# Nanobody Notebook: A Response Regulator Surface, Substitution by Substitution

The surface under study is a compact patch where the ends of strands, the ends of helices and several loops of the target come together. It is mostly greasy, but basic and acidic side chains stand at its edges, and stretches of exposed backbone offer hydrogen bonds. The target is a response regulator transcription factor from an Anaerolineae bacterium, and the binder is a nanobody, a single antibody domain that reaches its target mainly through three loops, CDR1, CDR2 and CDR3.

All structures and binding effects described here are computed, not measured, and whether any of these designs binds in reality is unknown.

Target sequence: MSKVRVILADNESQVRQALHILLDHEMNMLVVGEASDAESLVEQTQISLPDLVLLDWELPGLSPTDPLSTLRSTCPNLQVIALSDWPGGQRQAIKAGANAFVSKVDSPERLLNALHAMDTKIKNS

Starting nanobody sequence: QVQLVESGGGLVQAGGSLRLSCAASGFTSSNLVMRWYRQAPGKEREWVAAIVSDSGKTYYADSVKGRFTISRDNAKNTVYLQMNSLKPEDTAVYYCNVQEFISPRGSYSYWGQGTQVTVSA

Structure prediction before any mutation:
Amino acid sequence: MSKVRVILADNESQVRQALHILLDHEMNMLVVGEASDAESLVEQTQISLPDLVLLDWELPGLSPTDPLSTLRSTCPNLQVIALSDWPGGQRQAIKAGANAFVSKVDSPERLLNALHAMDTKIKNS
Amino acid sequence: QVQLVESGGGLVQAGGSLRLSCAASGFTSSNLVMRWYRQAPGKEREWVAAIVSDSGKTYYADSVKGRFTISRDNAKNTVYLQMNSLKPEDTAVYYCNVQEFISPRGSYSYWGQGTQVTVSA
């Protein structure tokens, strides 16, 4: 079975480390890159060819009006889970093209559920 | 010891075809991204095509879509680039690149020495 290839995109190194720990317990996930800003996220997407980005919606340099189009020019089927401290941002993130939204103030179980749903979706694509 | 050996380059007329090969050995992980890059004289090295070994997913630069096909031999650690409808603009040294991903994180990148492709008008 192929693994889901994941980039962790968050400005805070401690958040990226927490996400690494969470993903280390997921047998079907492989972290293939990290990014701390939008420019490095574009570069890492081109380098690593991920299936999924865990994307801090407040990532420095992210376009406020079209945040995902450059990523999807390289990886047209790229799945994006938007992460935010602002739990009311879900509608804006989905409208901008995120495939799922998880509040950073919710339990880790919510992110795990989103990851498992993405695993199924990516495998069927 | 990781080794990458490219072959298949040469001189060809515009409109012709070539098939590049990259024989790869010495990897311990099956999680590879195998790529072709090219570099024309006086230009920056540019990405051409990629294949993810695990899923078999392929990716192409816009300049080569529809003309080039990347593939991998399942029985060998060999990646190919089939280049059809060649143009003078495709003249470059072509490099094989393999990125080996170490679970759960980390990667190493390896480069071949390159093979020359020259497309005459």

Residues are numbered sequentially along each chain, so the nanobody numbers do not follow a standard antibody scheme.

In the starting model, CDR1 places N31 against the target's L30 and hydrogen-bonds R35 to the backbone of the target's I47. CDR2 sets V52 against R5, D54 against S2 and the backbone of K3, K57 in a salt bridge with D51, and Y59 against L49 and C75. CDR3 contributes F101, which rests on V32 and S48, and R105, which touches H20.

Each candidate below is built on the current parent sequence, which changes only when a candidate replaces it.

## F101M

The first candidate swaps the CDR3 phenylalanine for methionine. Relative to the parent sequence, F101M is predicted to make the interaction with the target much weaker, so the parent stays. F101 had rested on the target's V32 and S48; with M101 the model finds no placement it trusts, so no new contacts can be read. Methionine is also hydrophobic, and the contacts alone do not explain the size of the drop.

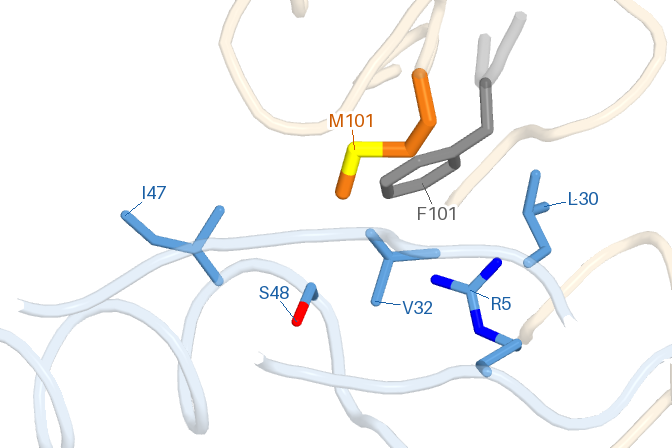
Close-up of F101M, with the old side chain in gray, the new one in orange and target residues R5, L30, V32, I47 and S48 in blue. These views use one predicted model apiece and draw its polar contacts as dashes; only those that persist from model to model count as bonds in the text.

## A50V with F101M

This candidate repeats F101M and adds a slightly larger CDR2 side chain at position 50. Given the pair, the model would expect binding that is greatly diminished, and the parent is kept. A50 had only grazed the target's L49, while F101 covered V32 and S48. Neither new residue can be placed reliably. Since F101M alone fared just as badly, the added valine evidently does not rescue it in this setting.

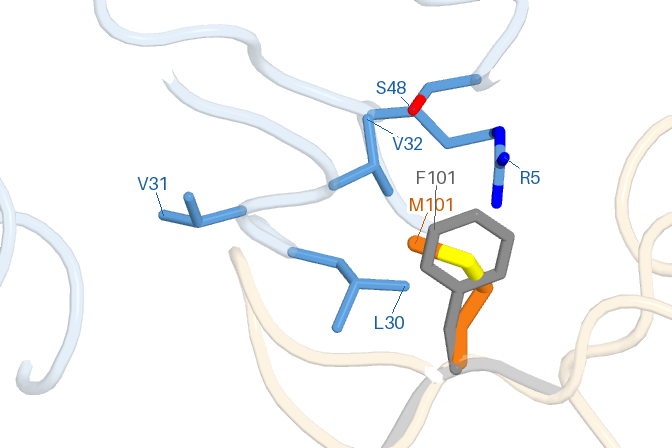
Close-up of F101M from the paired candidate, laid onto the parent's pose, with target residues R5, L30, V31, V32 and S48.

## R35L with Y59W

Here a CDR1 arginine becomes leucine and a CDR2 tyrosine becomes tryptophan. The two substitutions leave the nanobody a far weaker binder by prediction, and neither is carried forward. R35 had hydrogen-bonded to the backbone of the target's I47, and Y59 had lain against L49 and C75. The new pose is unreliable. Leucine's side chain cannot hydrogen-bond, which may be part of the loss, but the tryptophan's share cannot be separated.

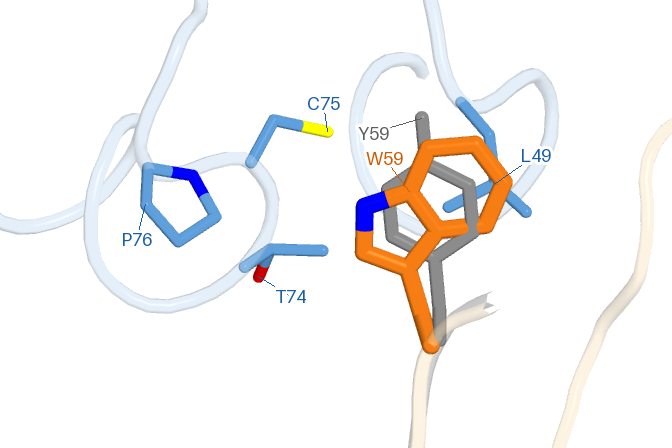
Close-up of Y59W, laid onto the parent's pose, with target residues L49, T74, C75 and P76.

## F101L

Leucine now takes the place of the CDR3 phenylalanine. Relative to the parent sequence, F101L is expected to make the interaction with the target much weaker, and the parent remains. The original ring had covered V32 and S48 of the target; L101 comes with no dependable pose. The side chain is still hydrophobic, so greasiness by itself does not seem to be enough here, and the contacts say no more than that.

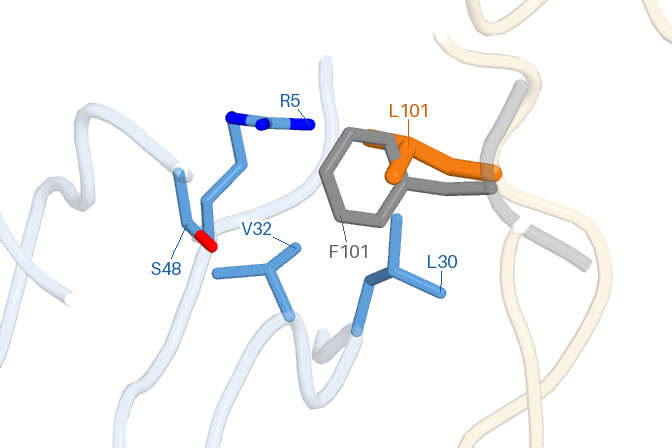
Close-up of F101L, laid onto the parent's pose, with target residues R5, L30, V32 and S48.

## Y59N with F101M

F101M returns, this time beside a change of the CDR2 tyrosine to asparagine. Given Y59N and F101M together, the model would expect binding that is improved, and both become part of the parent sequence. Y59 had touched the target's L49 and C75; N59 keeps L49 and hydrogen-bonds to the backbone of Q46. M101 now sits against L30 and V32, where F101 had met V32 and S48.

The nanobody also shifts on the target. Its framework residue W47 gains contact with Q46 and I47, while D54 loses its hydrogen bond to the backbone of K3. Because F101M alone did badly, its value appears to depend on its surroundings. Y59N was not tried alone, so the gain belongs to the pair.

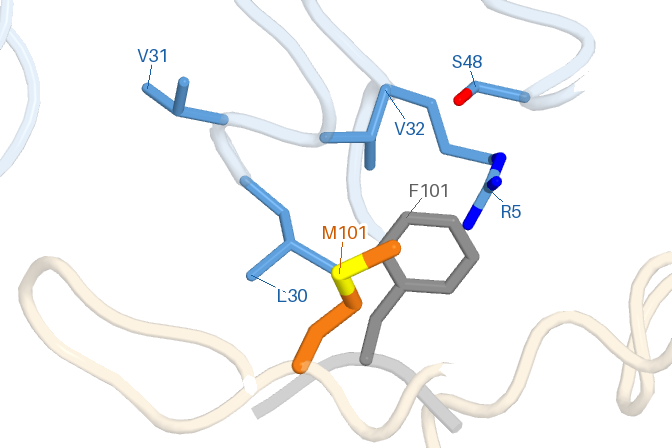
Close-up of F101M from the candidate that also carries Y59N, with target residues R5, L30, V31, V32 and S48.

## R35Y with T58S

This candidate puts tyrosine at CDR1 position 35 and trims a CDR2 threonine to serine. The pair leaves the nanobody a much weaker binder in the model's estimate, and the parent is unchanged. R35 had both hydrogen-bonded to the backbone of the target's I47 and rested on that residue, whereas T58 made only slight contact with L49. No trustworthy pose emerges. The lost arginine is the likelier cause, given how little T58 touched, though the pairing leaves this unproven.

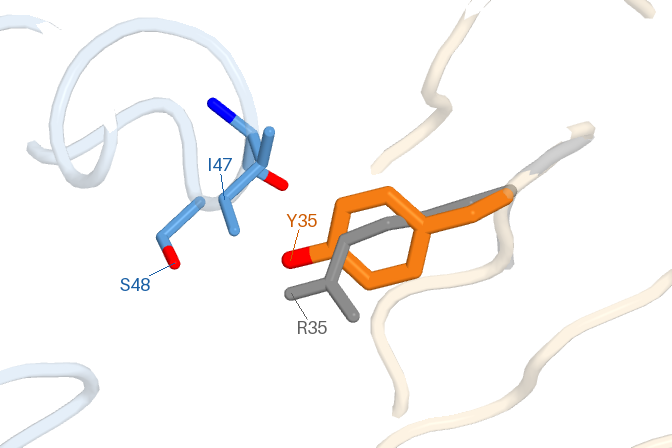
Close-up of R35Y, laid onto the parent's pose, with target residues I47 and S48.

## V33I with R35E

Two CDR1 positions change: a valine grows to isoleucine, and the arginine becomes glutamate. Relative to the parent sequence, they are predicted to make the interaction with the target much weaker, and neither is kept. V33 had brushed the target's R5, I47 and S48, while R35 held the backbone of I47. The model gives no reliable placement for the new pair. Glutamate reverses the charge at position 35, a plausible source of trouble, but V33I may contribute too.

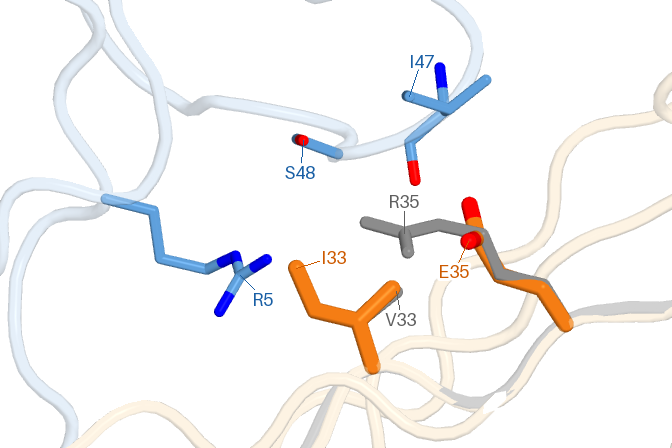
Close-up of R35E and V33I, laid onto the parent's pose, with target residues R5, I47 and S48.

## N59W

The recently introduced CDR2 asparagine is replaced by tryptophan. Given N59W, the model would expect binding that is severely diminished, so N59 stays in the parent. N59 had hydrogen-bonded to the backbone of the target's Q46 and rested on L49. W59 has no confident placement. Tryptophan is far bulkier and lacks asparagine's amide group, and losing that group probably matters.

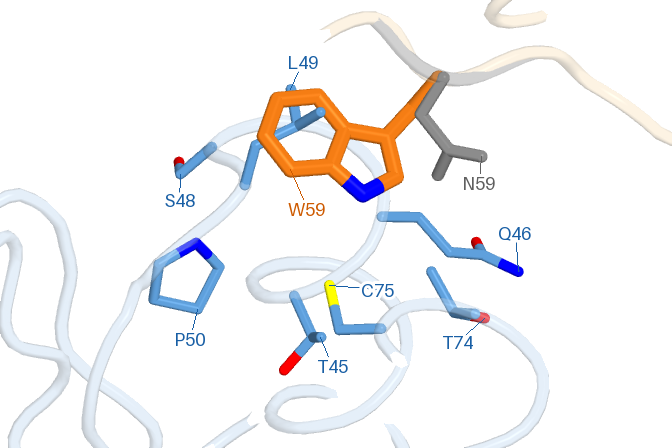
Close-up of N59W, laid onto the parent's pose, with target residues T45, Q46, S48, L49, P50, T74 and C75.

## R35K with K57Y

The CDR1 arginine becomes lysine, and the CDR2 lysine becomes tyrosine. Together they leave the nanobody a far weaker binder, according to the prediction, and the parent stands. R35 had engaged I47 of the target, through its backbone and by packing, and K57 had formed a salt bridge with D51. The resulting pose cannot be trusted. Tyrosine carries no positive charge to pair with D51, which may hurt, but the effect of R35K is not isolated.

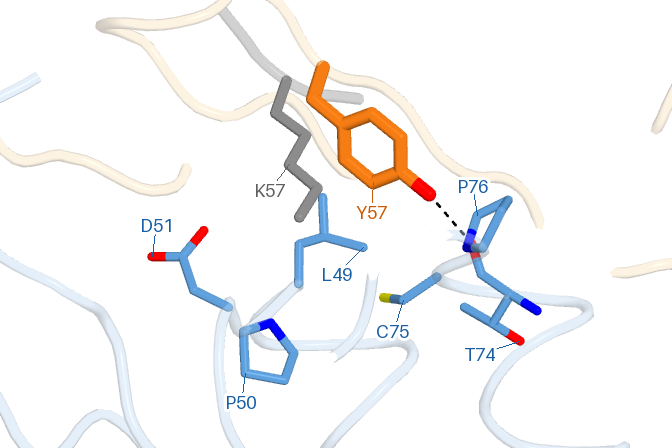
Close-up of K57Y, with target residues L49, P50, D51, T74, C75 and P76.

## S103K

A small CDR3 serine is exchanged for a long, positively charged lysine. Relative to the parent sequence, S103K is predicted to make the interaction with the target much stronger, and it joins the parent. S103 had no steady contact with the target. K103 hydrogen-bonds to the backbone of L23, E26 and M29 and also rests on L30. This is a single substitution, so the predicted gain is its own; lysine's length and polar end likely let it use backbone that serine could not reach.

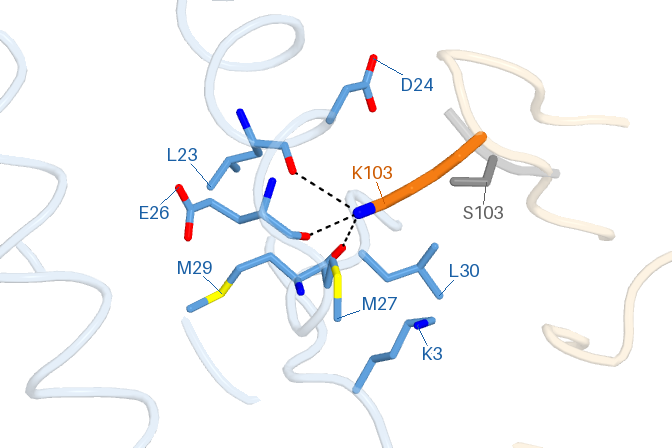
Close-up of S103K, with target residues K3, L23, D24, E26, M27, M29 and L30.

## V52R with R105S

A CDR2 valine becomes arginine while a CDR3 arginine is cut back to serine. Given both substitutions, the model would expect binding that is diminished, and the parent sequence is retained. V52 had packed against R5 and L49 of the target. R52 keeps those contacts and adds a hydrogen bond to the backbone of L49 and a salt bridge with D51, but it brings a positive charge close to R5.

S105 has no steady contact, where R105 had touched Q17 and H20. The pose moves as well: N31 leaves L30 for S2, K3 and R5, and K57 gives up L49 and its salt bridge with D51. The new salt bridge therefore comes as an old one goes, which may be why it brings no net benefit.

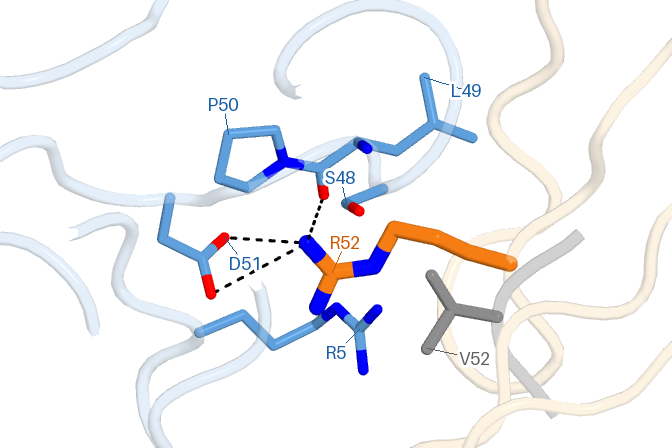
Close-up of V52R, with target residues R5, S48, L49, P50 and D51.

## K103R

The CDR3 lysine is replaced by arginine, another long, positive side chain. K103R leaves the nanobody a weaker binder by prediction, and K103 remains in the parent. K103 had hydrogen-bonded to the backbone of the target's L23, E26 and M29 and rested on L30. R103 bonds to the backbone of D24, E26 and M29 and packs against M27, losing L23 and L30. It also lies near the target's K3, and this closeness of like charges may account for some of the loss.

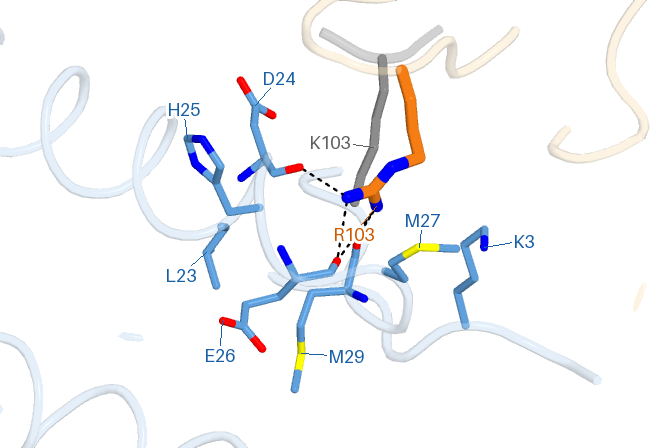
Close-up of K103R, with target residues K3, L23, D24, H25, E26, M27 and M29.

## A50V with P104Y

A50V is tried again in CDR2, now beside a CDR3 proline changed to tyrosine. Relative to the parent sequence, the pair is predicted to make the interaction with the target stronger, and both substitutions are carried forward. A50 had only skimmed I47 and L49 of the target; V50 packs against both. P104 had rested on D24, and Y104 keeps that contact while its side chain adds a hydrogen bond to the D24 backbone.

K103 also gains a hydrogen bond to the D24 backbone, while K57 loses its packing on L49 and R105 its packing on H20. Larger side chains at 50 and 104 seem to fill the contact better, but the pair does not show which matters more.

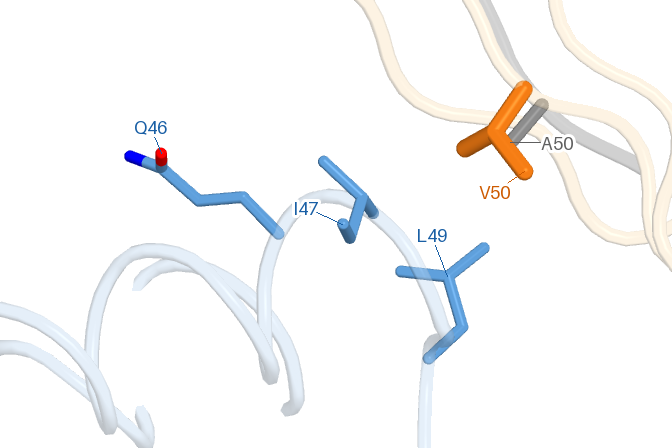
Close-up of A50V, with target residues Q46, I47 and L49.

## N59Y with M101F

This candidate restores the starting residues at positions 59 and 101 while keeping the other accepted substitutions. Given N59Y and M101F, the model would expect binding that is drastically diminished, so N59 and M101 stay. N59 had held the backbone of the target's Q46 and touched L49; M101 had rested on L30 and V32. The reverted residues have no reliable pose. Loss of the asparagine amide is a reasonable suspect, though M101F may share the blame.

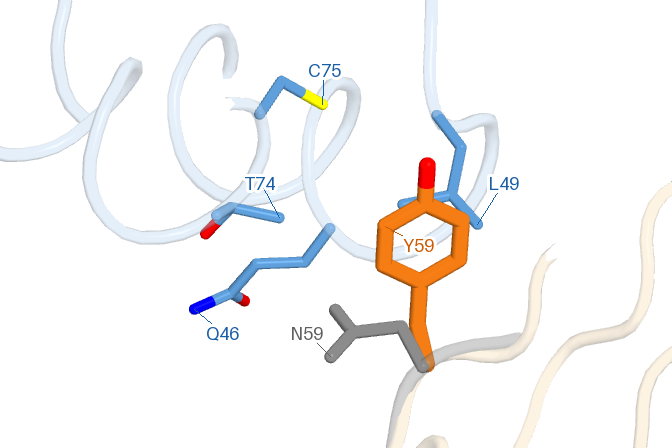
Close-up of N59Y, laid onto the parent's pose, with target residues Q46, L49, T74 and C75.

## V52N with Y104N

Asparagine replaces both the CDR2 valine and the CDR3 tyrosine. The two substitutions leave the nanobody a far weaker binder in the model's view, and the parent is kept. V52 had packed on the target's R5 and L49, and Y104 had both packed on D24 and bonded to its backbone. Neither asparagine is placed with confidence. Both changes swap a larger side chain with hydrophobic surface for a small polar one, which probably costs packing, but their shares are unknown.

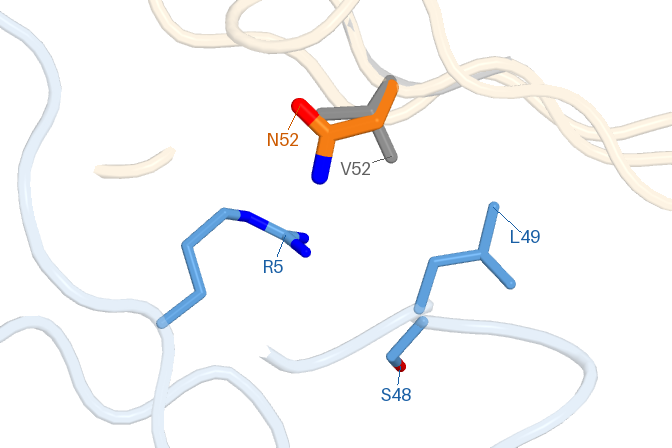
Close-up of V52N, laid onto the parent's pose, with target residues R5, S48 and L49.

## V52T

Threonine, close to valine in size but more polar, is tested alone in CDR2. Relative to the parent sequence, V52T is predicted to make the interaction with the target weaker, and V52 is retained. Both residues pack against R5 and L49 of the target, so the listed contacts do not explain the difference. The added polarity beside L49 is a possible reason.

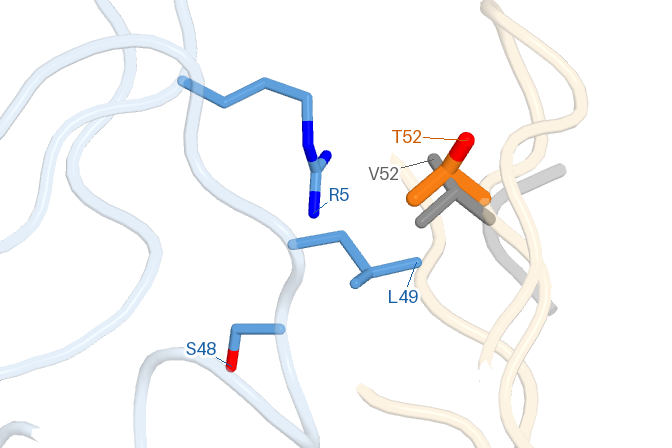
Close-up of V52T, with target residues R5, S48 and L49.

## N59L

Leucine, similar to asparagine in size but purely hydrophobic, is placed at CDR2 position 59. Given N59L, the model would expect binding that is greatly diminished, and N59 stays. The asparagine had hydrogen-bonded to the backbone of the target's Q46 while resting on L49. No confident pose is found for L59. Its side chain cannot form that hydrogen bond, which probably counts against it.

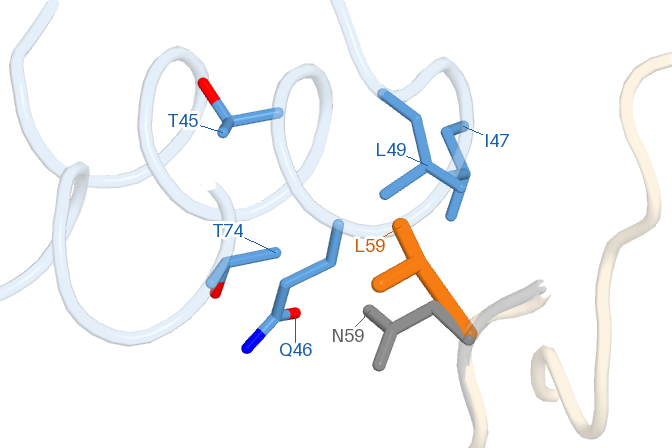
Close-up of N59L, laid onto the parent's pose, with target residues T45, Q46, I47, L49 and T74.

## K57R with Y104F

The CDR2 lysine becomes arginine, and the CDR3 tyrosine loses its hydroxyl to become phenylalanine. The pair leaves the nanobody a stronger binder by prediction, and both enter the parent sequence. K57 had come to make only slight contact with the target's L49 and D51. R57 packs on L49, hydrogen-bonds to its backbone and forms a salt bridge with D51.

Y104 had bonded to the D24 backbone through its side chain. In F104 that side-chain bond is gone, but the residue's own backbone bonds to D24, and it packs on both D24 and H25. The firmer hold at position 57 is a likely contributor, though the two substitutions were not separated.

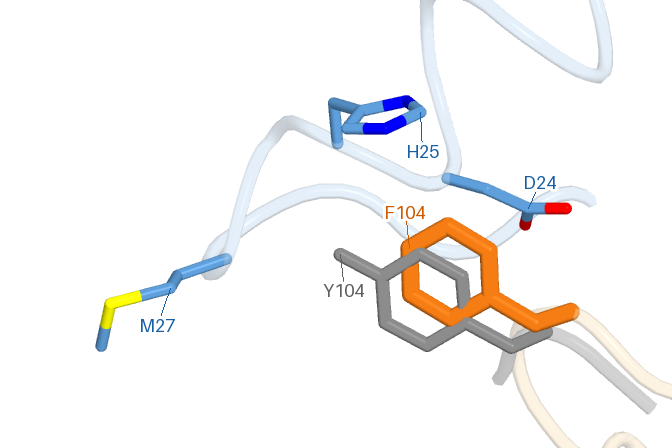
Close-up of Y104F, with target residues D24, H25 and M27.

## The finished design

The best design is the parent sequence as it now stands, carrying A50V, K57R, Y59N, F101M, S103K and P104F relative to the start. It is predicted to bind far better than the starting nanobody, and the model is confident of its interface.

Final nanobody sequence: QVQLVESGGGLVQAGGSLRLSCAASGFTSSNLVMRWYRQAPGKEREWVAVIVSDSGRTNYADSVKGRFTISRDNAKNTVYLQMNSLKPEDTAVYYCNVQEMIKFRGSYSYWGQGTQVTVSA

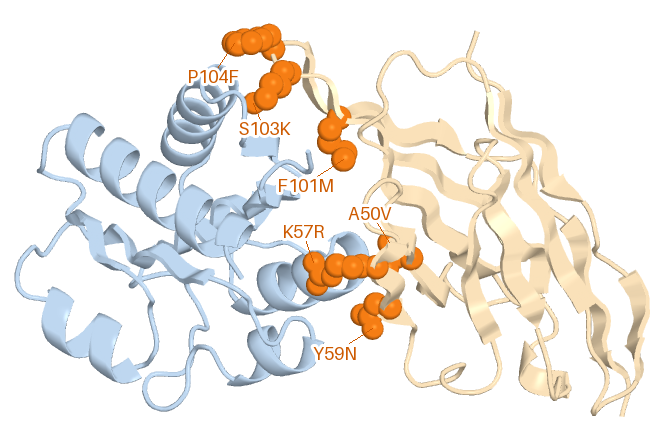
The whole final complex, with the target in pale blue, the nanobody in pale orange and the side chains that differ from the start as orange spheres.

## What this target wants from a binder

The predictions favor a nanobody that joins snug hydrophobic packing to hydrogen bonds with the target's exposed backbone. The clearest single lesson is at CDR3 position 103: a lysine reaching the backbone around the target's L23 to M29 is strongly preferred to serine, and arginine is a weaker substitute. Beside it, position 104 appears to suit an aromatic side chain against D24 and H25. Tyrosine and phenylalanine both appeared in improved pairs, while asparagine appeared in a failed one.

In CDR2, position 59 favors asparagine, which bonds to the Q46 backbone; tryptophan and leucine each fail alone in the current setting. Position 52 favors valine against R5 and L49. Threonine alone is weaker, and arginine and asparagine did poorly in pairs. Position 57 seems to want a positive charge facing D51, with arginine promising, and position 50 may gain from valine's extra bulk, but both rest on paired evidence.

In CDR1, R35 is best left alone. Leucine, tyrosine, glutamate and lysine all came with large predicted losses, though always beside another substitution. Position 101 depends on context: methionine fails next to Y59 but serves well with N59, against L30 and V32.

What the predictions advise against is bulk or pure grease at position 59, polarity at position 52, and extra positive charge crowding the target's R5 or K3.